# Shaping a nanobody against an FkbM family methyltransferase

The target is an FkbM family methyltransferase from Alphaproteobacteria. Its binding site is built mostly from loops, with contributions from helices and strands, and mixes aromatic and aliphatic side chains with acidic ones.

Target sequence: MRRISGRIPAFEKARLSNRTYSQEGEDRVLARLFDTQETGFYVDVGAFHPFLYSNTQIFYETGWRGLNIDATPGSMTLFRRFRPHDTNVEIGIGASPATIKFFIFNVGALNTFDEALAKARAVEPFRIEKVVEVPVLPLSDVLARHLPAGTAIDFLTVDVEGRDLEVLRSNDWERFRPRYVLAELFGSKVEDGRDDELTVYLRELGYVPVAKTVNTWFFEDSAQAV

Starting nanobody: EVQLVESGGGLVQPGGSLRLSCAASGRIDGITEMGWFRQAPGKGRELVASIFVIPGETYYPDSVEGRFTISRDNAKRMVYLQMNSLRAEDTAVYYCAAFEYESKYSVEPYWGQGTQVTVSS

A model of the two together, with the target as the first chain:
Amino acid sequence: MRRISGRIPAFEKARLSNRTYSQEGEDRVLARLFDTQETGFYVDVGAFHPFLYSNTQIFYETGWRGLNIDATPGSMTLFRRFRPHDTNVEIGIGASPATIKFFIFNVGALNTFDEALAKARAVEPFRIEKVVEVPVLPLSDVLARHLPAGTAIDFLTVDVEGRDLEVLRSNDWERFRPRYVLAELFGSKVEDGRDDELTVYLRELGYVPVAKTVNTWFFEDSAQAV
Amino acid sequence: EVQLVESGGGLVQPGGSLRLSCAASGRIDGITEMGWFRQAPGKGRELVASIFVIPGETYYPDSVEGRFTISRDNAKRMVYLQMNSLRAEDTAVYYCAAFEYESKYSVEPYWGQGTQVTVSS
Repeated sequence: MRRISGRIPAFEKARLSNRTYSQEGEDRVLARLFDTQETGFYVDVGAFHPFLYSNTQIFYETGWRGLNIDATPGSMTLFRRFRPHDTNVEIGIGASPATIKFFIFNVGALNTFDEALAKARAVEPFRIEKVVEVPVLPLSDVLARHLPAGTAIDFLTVDVEGRDLEVLRSNDWERFRPRYVLAELFGSKVEDGRDDELTVYLRELGYVPVAKTVNTWFFEDSAQAV
Repeated sequence: EVQLVESGGGLVQPGGSLRLSCAASGRIDGITEMGWFRQAPGKGRELVASIFVIPGETYYPDSVEGRFTISRDNAKRMVYLQMNSLRAEDTAVYYCAAFEYESKYSVEPYWGQGTQVTVSS
């Protein structure tokens, strides 16, 4: 007689691994930090794509919800399709209300907000087809408009192509205090990242580093730490 | 690295059809857009079709709109170019291209070696 109790069925073998969507495993680090919390709320600035390099998709799959923000024209089409229960906002984040140029190429993957990069990329067969203006608001303004009433932010993840500190400075930290903040510090070893301007800014707000991946640093609000 | 191998080129009469194939291999995790470019003798390389991997949105220049169709098979890691109503001016070397995201905002283009398409009577 075949005994089933001593074997791992094939369908359960998939549960012995952990899916990741993130670039560096950031989503798995977050999942560990929240291992006793069944649901929560995220804010993703520079959300980019609902799956590719996503720090939030594994949470959406388990019932978390969030606010996805990206300035790229048309970026929220995918989020509306695959994140219908999230709030999806096509807006840029910056220090003050403004507009910024977005350079649209004949190949969408080359589109960029960086004018110097756009000019460097605009060599045959690639060309700029259109330049559009995209609205920008402070993070505090976008959160005030779109964060559901009474919602605590469990984590804020920021990845806006070298403008992470500007985004963070645009938040109203008296009103909107995520438990964790994720931001990128390129080329930083642990000892170098301690003195980075972004780290200093967050430390002055009471956020301390608690983890990192290759380029992503994880900061926890010391007032919320247990 | 991403590696691209084109096939399906050849000689065809005006008004005929060809189907080009492009096999992608290697580290394809970051590829979000693929396309076909062509280069006629003495001319620069030009885009003839592109496709976003998700949701599959396509783009065509006016010169081939309605005649060329790009499609993708995710499971087989293949991209296809169906070329109908071929004209002499479609004669070129056709290149497959892939655009790999090395990060959210850092994109690297990769090219295949090309396949010759010749349209002549």

All structures and changes in binding described here come from computation, and none from experiment. Residues are numbered sequentially along each chain, without an antibody numbering scheme. Each mutant is made from, and compared with, the parent sequence, meaning the best design so far.

At the start, the nanobody uses all three of its binding loops. CDR1 hydrogen-bonds to the backbone of target Gly108 and Ala109, CDR2 lies against target His49 and Leu78, and CDR3 reaches past target Phe48 to Asp159 and Glu161. Framework residues cover target Pro125 and Phe126.

## CDR3 at the acidic patch

K104H replaces a binder lysine that hydrogen-bonds to the backbone of target Gly46 and rests against target Phe48 and Asp159. Computed binding is essentially unchanged, and the parent sequence stays. His104 touches target Glu161 instead. CDR3 loses backbone hydrogen bonds to target Gln23 and Tyr53 but gains one to target Arg121, so the new contacts may offset the losses.

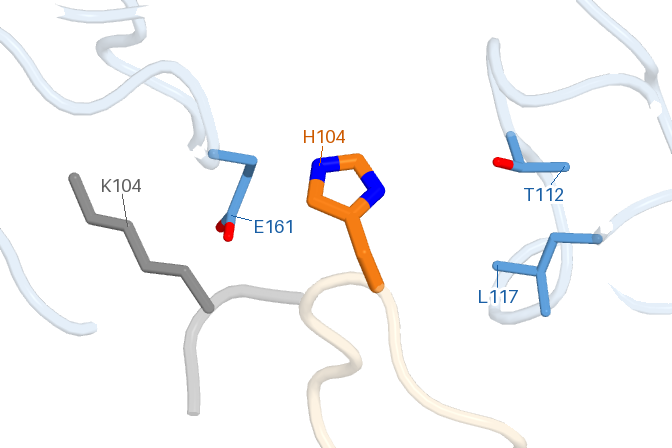
K104H near target Thr112, Leu117 and Glu161, with the old binder overlaid on the new pose, the old side chain gray, the new one orange and target residues blue. Throughout, dashed lines are the polar contacts of just the one model drawn; the description keeps to bonds found in a majority of the models.

K104E reverses the charge of the same lysine, which lies beside target Asp159. This mutant is predicted to bind more weakly and is dropped. The nanobody shifts, Glu104 ends up against target Glu161, and CDR3 loses hydrogen bonds to target Gln23, Tyr53 and Asp159. Repulsion between carboxylates is a likely cause, which would fit the tolerance for histidine.

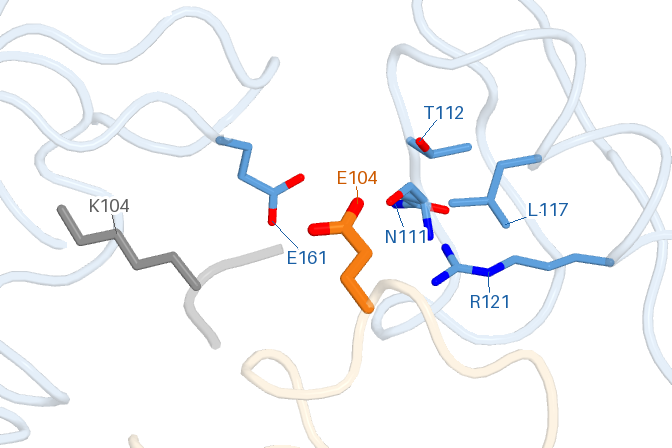
K104E near target Leu117, Arg121 and Glu161, with the old binder overlaid on the new pose.

## CDR2 beside target Leu78

P55E exchanges a binder proline that touches target Leu78 for glutamate. Computed binding goes up sharply, and the replacement enters the parent sequence. Glu55 touches the same leucine, so the contacts do not explain the gain. A longer side chain or a less constrained backbone might contribute.

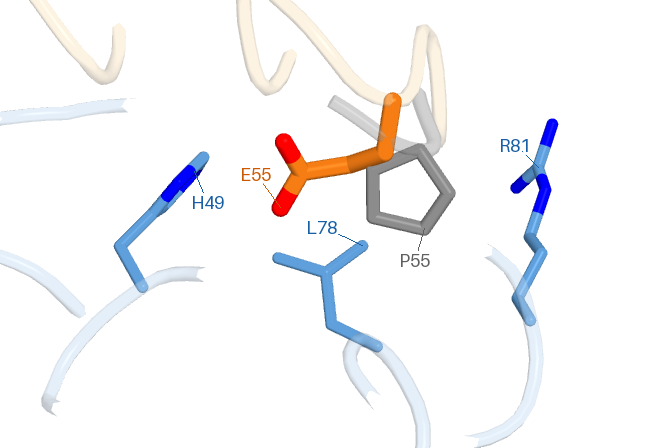
P55E with target His49, Leu78 and Arg81.

## CDR3 and CDR1 across the target's loops

S106D places an acid at a binder serine that has no lasting contact with the target. Predicted binding stays about level, so serine is kept. Asp106 comes near the like charge of target Glu161, apparently at little net cost.

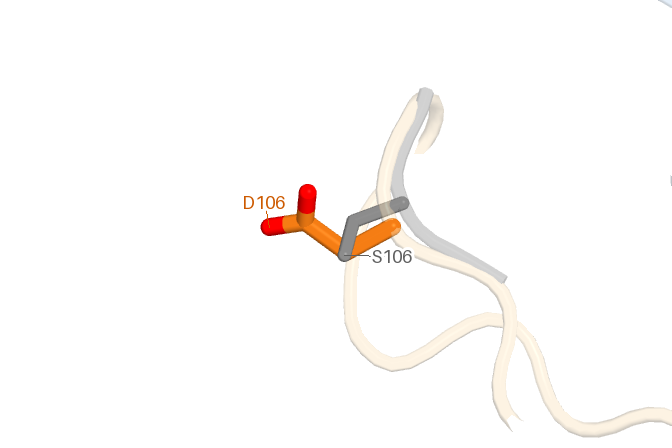
S106D, with no target residue near enough to be drawn.

E33L/K104I makes two charged binder residues hydrophobic. Glu33 hydrogen-bonds to the backbone of target Gly108 and Ala109, while Lys104 bonds to target Gly46 and, in this parent sequence, forms a salt bridge with target Asp159. The pair is predicted to impair binding and is set aside.

In a shifted pose, Leu33 lies against target Val107, Gly108 and Ala109, and Ile104 meets target Glu161. Neither side chain can form hydrogen bonds, which probably matters, though the cost cannot be divided between them.

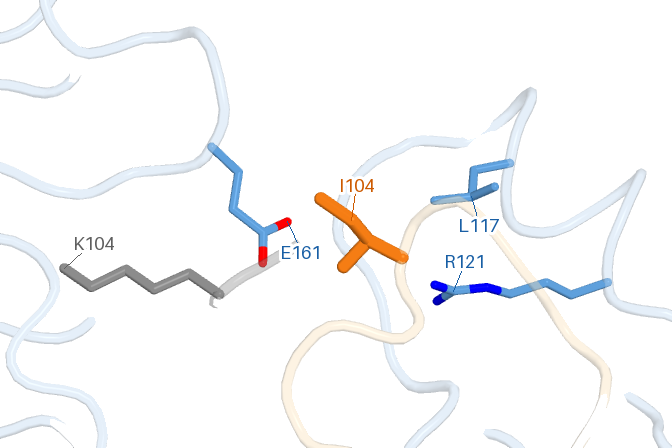
K104I near target Leu117, Arg121 and Glu161, with the old binder overlaid on the new pose.

Y101Q changes a binder tyrosine that touches target Phe48, Leu52 and Ala109 and hydrogen-bonds to the backbone of that alanine. The mutant is expected to be a stronger binder and becomes the parent sequence. Gln101 gives up Ala109, keeps Phe48 and Leu52, and now leans on target Tyr53 while preserving its backbone hydrogen bond to that residue. A slimmer, flexible side chain may fit better among these aromatic rings.

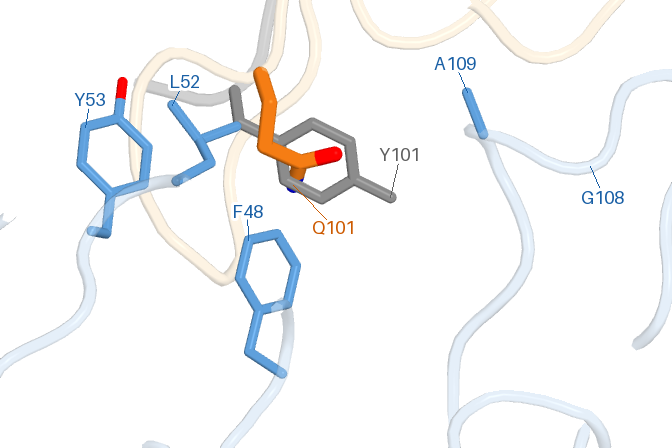
Y101Q with target Phe48, Leu52, Tyr53 and Ala109.

Y105I removes a binder tyrosine that lies along target Asp159, Val160 and Glu161 and hydrogen-bonds to the Asp159 backbone. Computed binding goes down steeply, and tyrosine stays. Ile105 finds no stable contact, and binder Gln101 loses its hold on target Leu52 and Tyr53. A short, branched hydrocarbon probably lacks both the reach and the polar group that this acidic stretch favors.

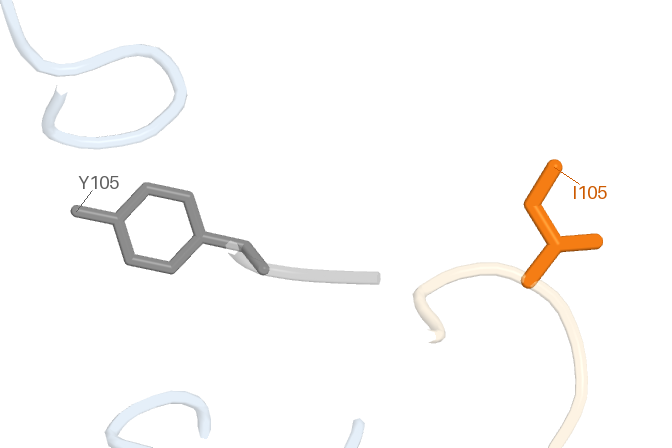
Y105I, with the old binder overlaid on the new pose and no target residue near enough to be drawn.

T32E/S103V alters two lightly engaged binder residues: Thr32 grazes target Leu52 and Ala109, and Ser103 brushes target Gln23 and Tyr53. The mutant is predicted to bind far more weakly and is discarded. It cannot be placed reliably on the target, so there are no new contacts to interpret. Larger side chains may crowd the interface, but either replacement could be responsible.

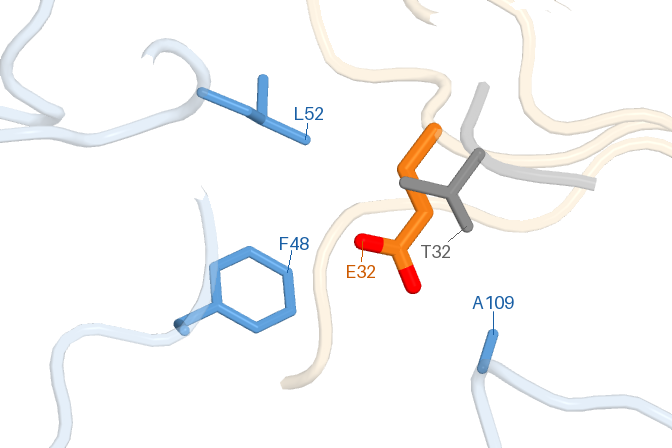
T32E with target Phe48, Leu52 and Ala109.

F99Y adds a hydroxyl to a binder phenylalanine nestled against target Val107, Ala109 and Phe126. This is predicted to impair binding severely, so phenylalanine remains. Tyr99 keeps the same neighbors, although binder Val107 loses touch with target Leu110. That modest change hardly explains so large a drop. One possibility is that the hydroxyl sheds water in a nonpolar spot without finding a hydrogen-bond partner.

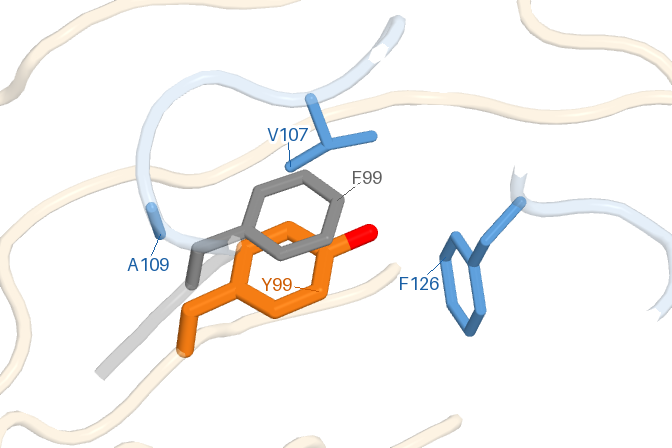
F99Y with target Val107, Ala109 and Phe126.

S106G/V107K replaces binder Ser106, which now just reaches target Arg121, and binder Val107, which sits against target Ala109 and Leu110. The result is expected to be a much weaker binder and is not kept. Gly106 only skims target Leu117 and Arg121, and Lys107 has no settled partner. Binder Gln101 and Lys104 also lose hydrogen bonds to target Tyr53 and Gly46, respectively. Lost hydrophobic contact, glycine's flexibility or both may unsettle CDR3.

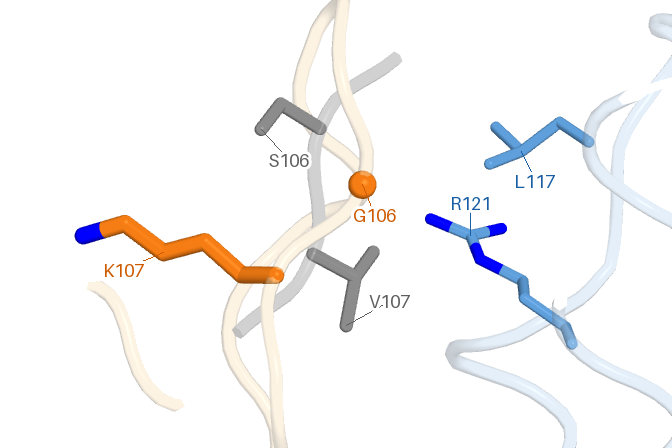
S106G/V107K near target Leu117 and Arg121, with the old binder overlaid on the new pose.

S103L enlarges the binder serine that lightly touches target Gln23 and Tyr53. Computed binding goes down a long way, leaving the parent sequence as it is. Leu103 presses against target Phe48 and Tyr53, while binder Gln101 loses its contacts with target Leu52 and Tyr53, including the backbone hydrogen bond. Leucine seems to gain its place at a neighbor's expense. A need for a small residue here would also fit the mutant containing S103V.

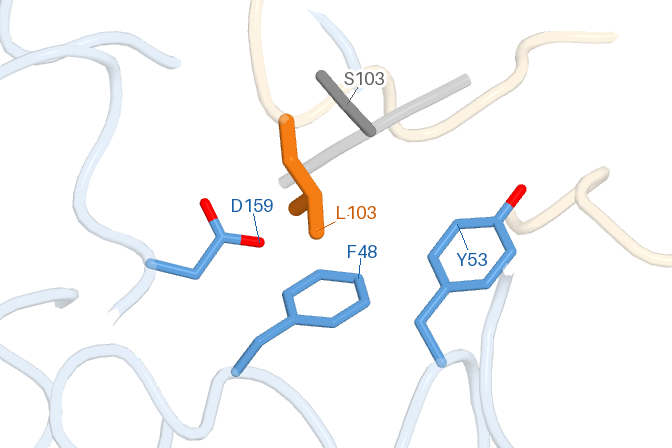
S103L near target Phe48, Tyr53 and Asp159, with the old binder overlaid on the new pose.

## CDR2 and the tip of CDR3

I54F puts an aromatic ring in place of a binder isoleucine that touches target His49. Predicted binding hardly moves, and isoleucine is retained. Phe54 reaches target Leu78 as well as His49, but that added contact brings no clear benefit.

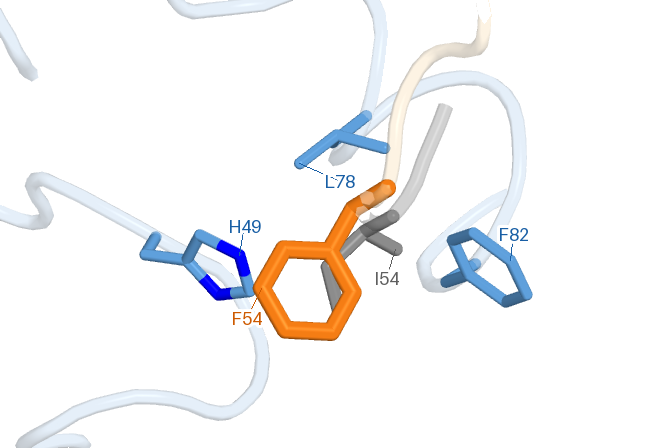
I54F with target His49, Leu78 and Phe82.

I54W/Y105H changes that same isoleucine beside target His49, together with the binder tyrosine lying along target Asp159, Val160 and Glu161. The mutant is predicted to bind more tightly, and both replacements join the parent sequence.

Trp54 hydrogen-bonds to target His49 and spreads onto target Phe51 and Leu78. His105 keeps the tyrosine's neighbors and hydrogen-bonds to target Asp159. Each new ring offers a polar group that Phe54 and Ile105 lack, which may explain why they suit these positions. Neither replacement is tested alone, so the gain belongs to the pair.

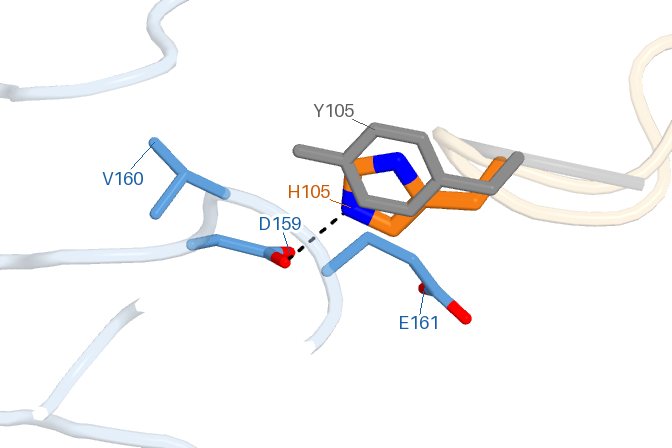
Y105H with target Asp159, Val160 and Glu161.

F52H swaps a binder phenylalanine resting on target Gly108 for a smaller, polar ring. The mutant is expected to bind about as well as the parent sequence, which keeps phenylalanine. His52 makes only glancing contact with Gly108, while binder Glu33 settles against target Ala109, perhaps in compensation.

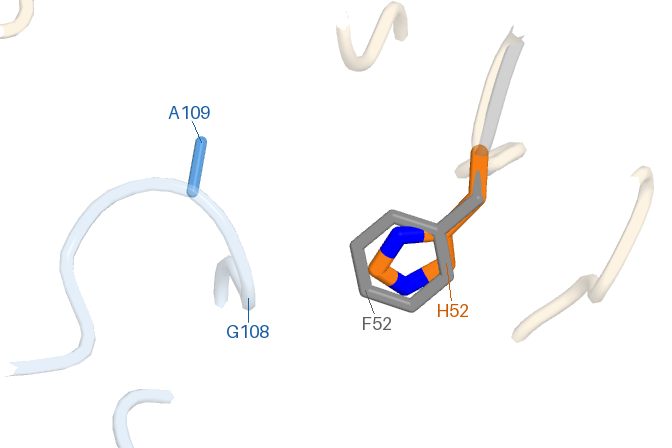
F52H with target Gly108 and Ala109.

E55D shortens the binder glutamate that touches target Leu78 by one methylene group. The replacement is predicted to impair binding and is not adopted. Asp55 has no persistent target contact, although binder Glu33 again moves against target Ala109. Since the charge is unchanged, reach probably matters: glutamate can lay its carbon chain against the leucine, whereas aspartate seems to fall short.

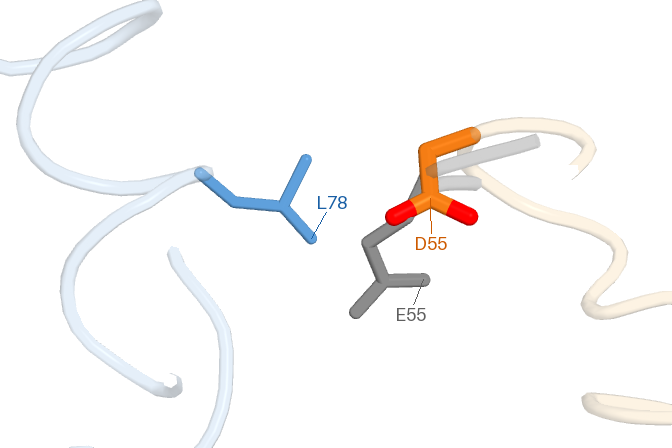
E55D with target Leu78.

## The interface as a whole

The best design carries I54W/P55E/Y101Q/Y105H. It is predicted to bind far more tightly than the starting nanobody, and its interface is modelled with confidence.

Final sequence: EVQLVESGGGLVQPGGSLRLSCAASGRIDGITEMGWFRQAPGKGRELVASIFVWEGETYYPDSVEGRFTISRDNAKRMVYLQMNSLRAEDTAVYYCAAFEQESKHSVEPYWGQGTQVTVSS

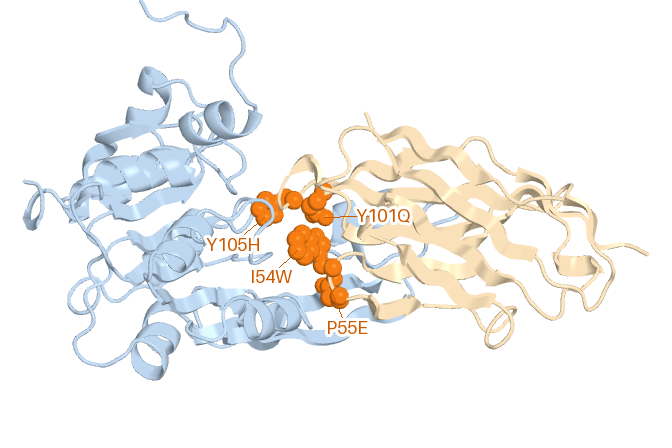
The final complex, with the target pale blue, the binder pale orange and side chains that differ from the start as orange spheres.

In CDR2, the predictions favor glutamate over proline or aspartate at position 55, beside target Leu78. They also favor, as a pair, hydrogen-bonding rings at binder positions 54 and 105: tryptophan against target His49 and histidine against target Asp159.

Elsewhere in CDR3, they favor phenylalanine at 99 against the nonpolar patch around target Phe126, glutamine at 101 against target Tyr53, and a small serine at 103. Lysine at 104 suits the acidic patch, with histidine about equal. Binder Glu33 supplies hydrogen bonds to the target backbone and binder Val107 supplies hydrophobic contact, though each is changed only within a pair. The framework's Phe37, Arg45, Leu47 and Trp111 complete the interface and are untested.

The predictions argue against a hydroxyl on the ring at binder position 99, bulk at 103, an acid at 104 and isoleucine at 105. Several of the largest predicted losses also separate binder Gln101 from target Tyr53, so the favored side chains appear to be those that suit their own neighbors while leaving the rest of CDR3 seated.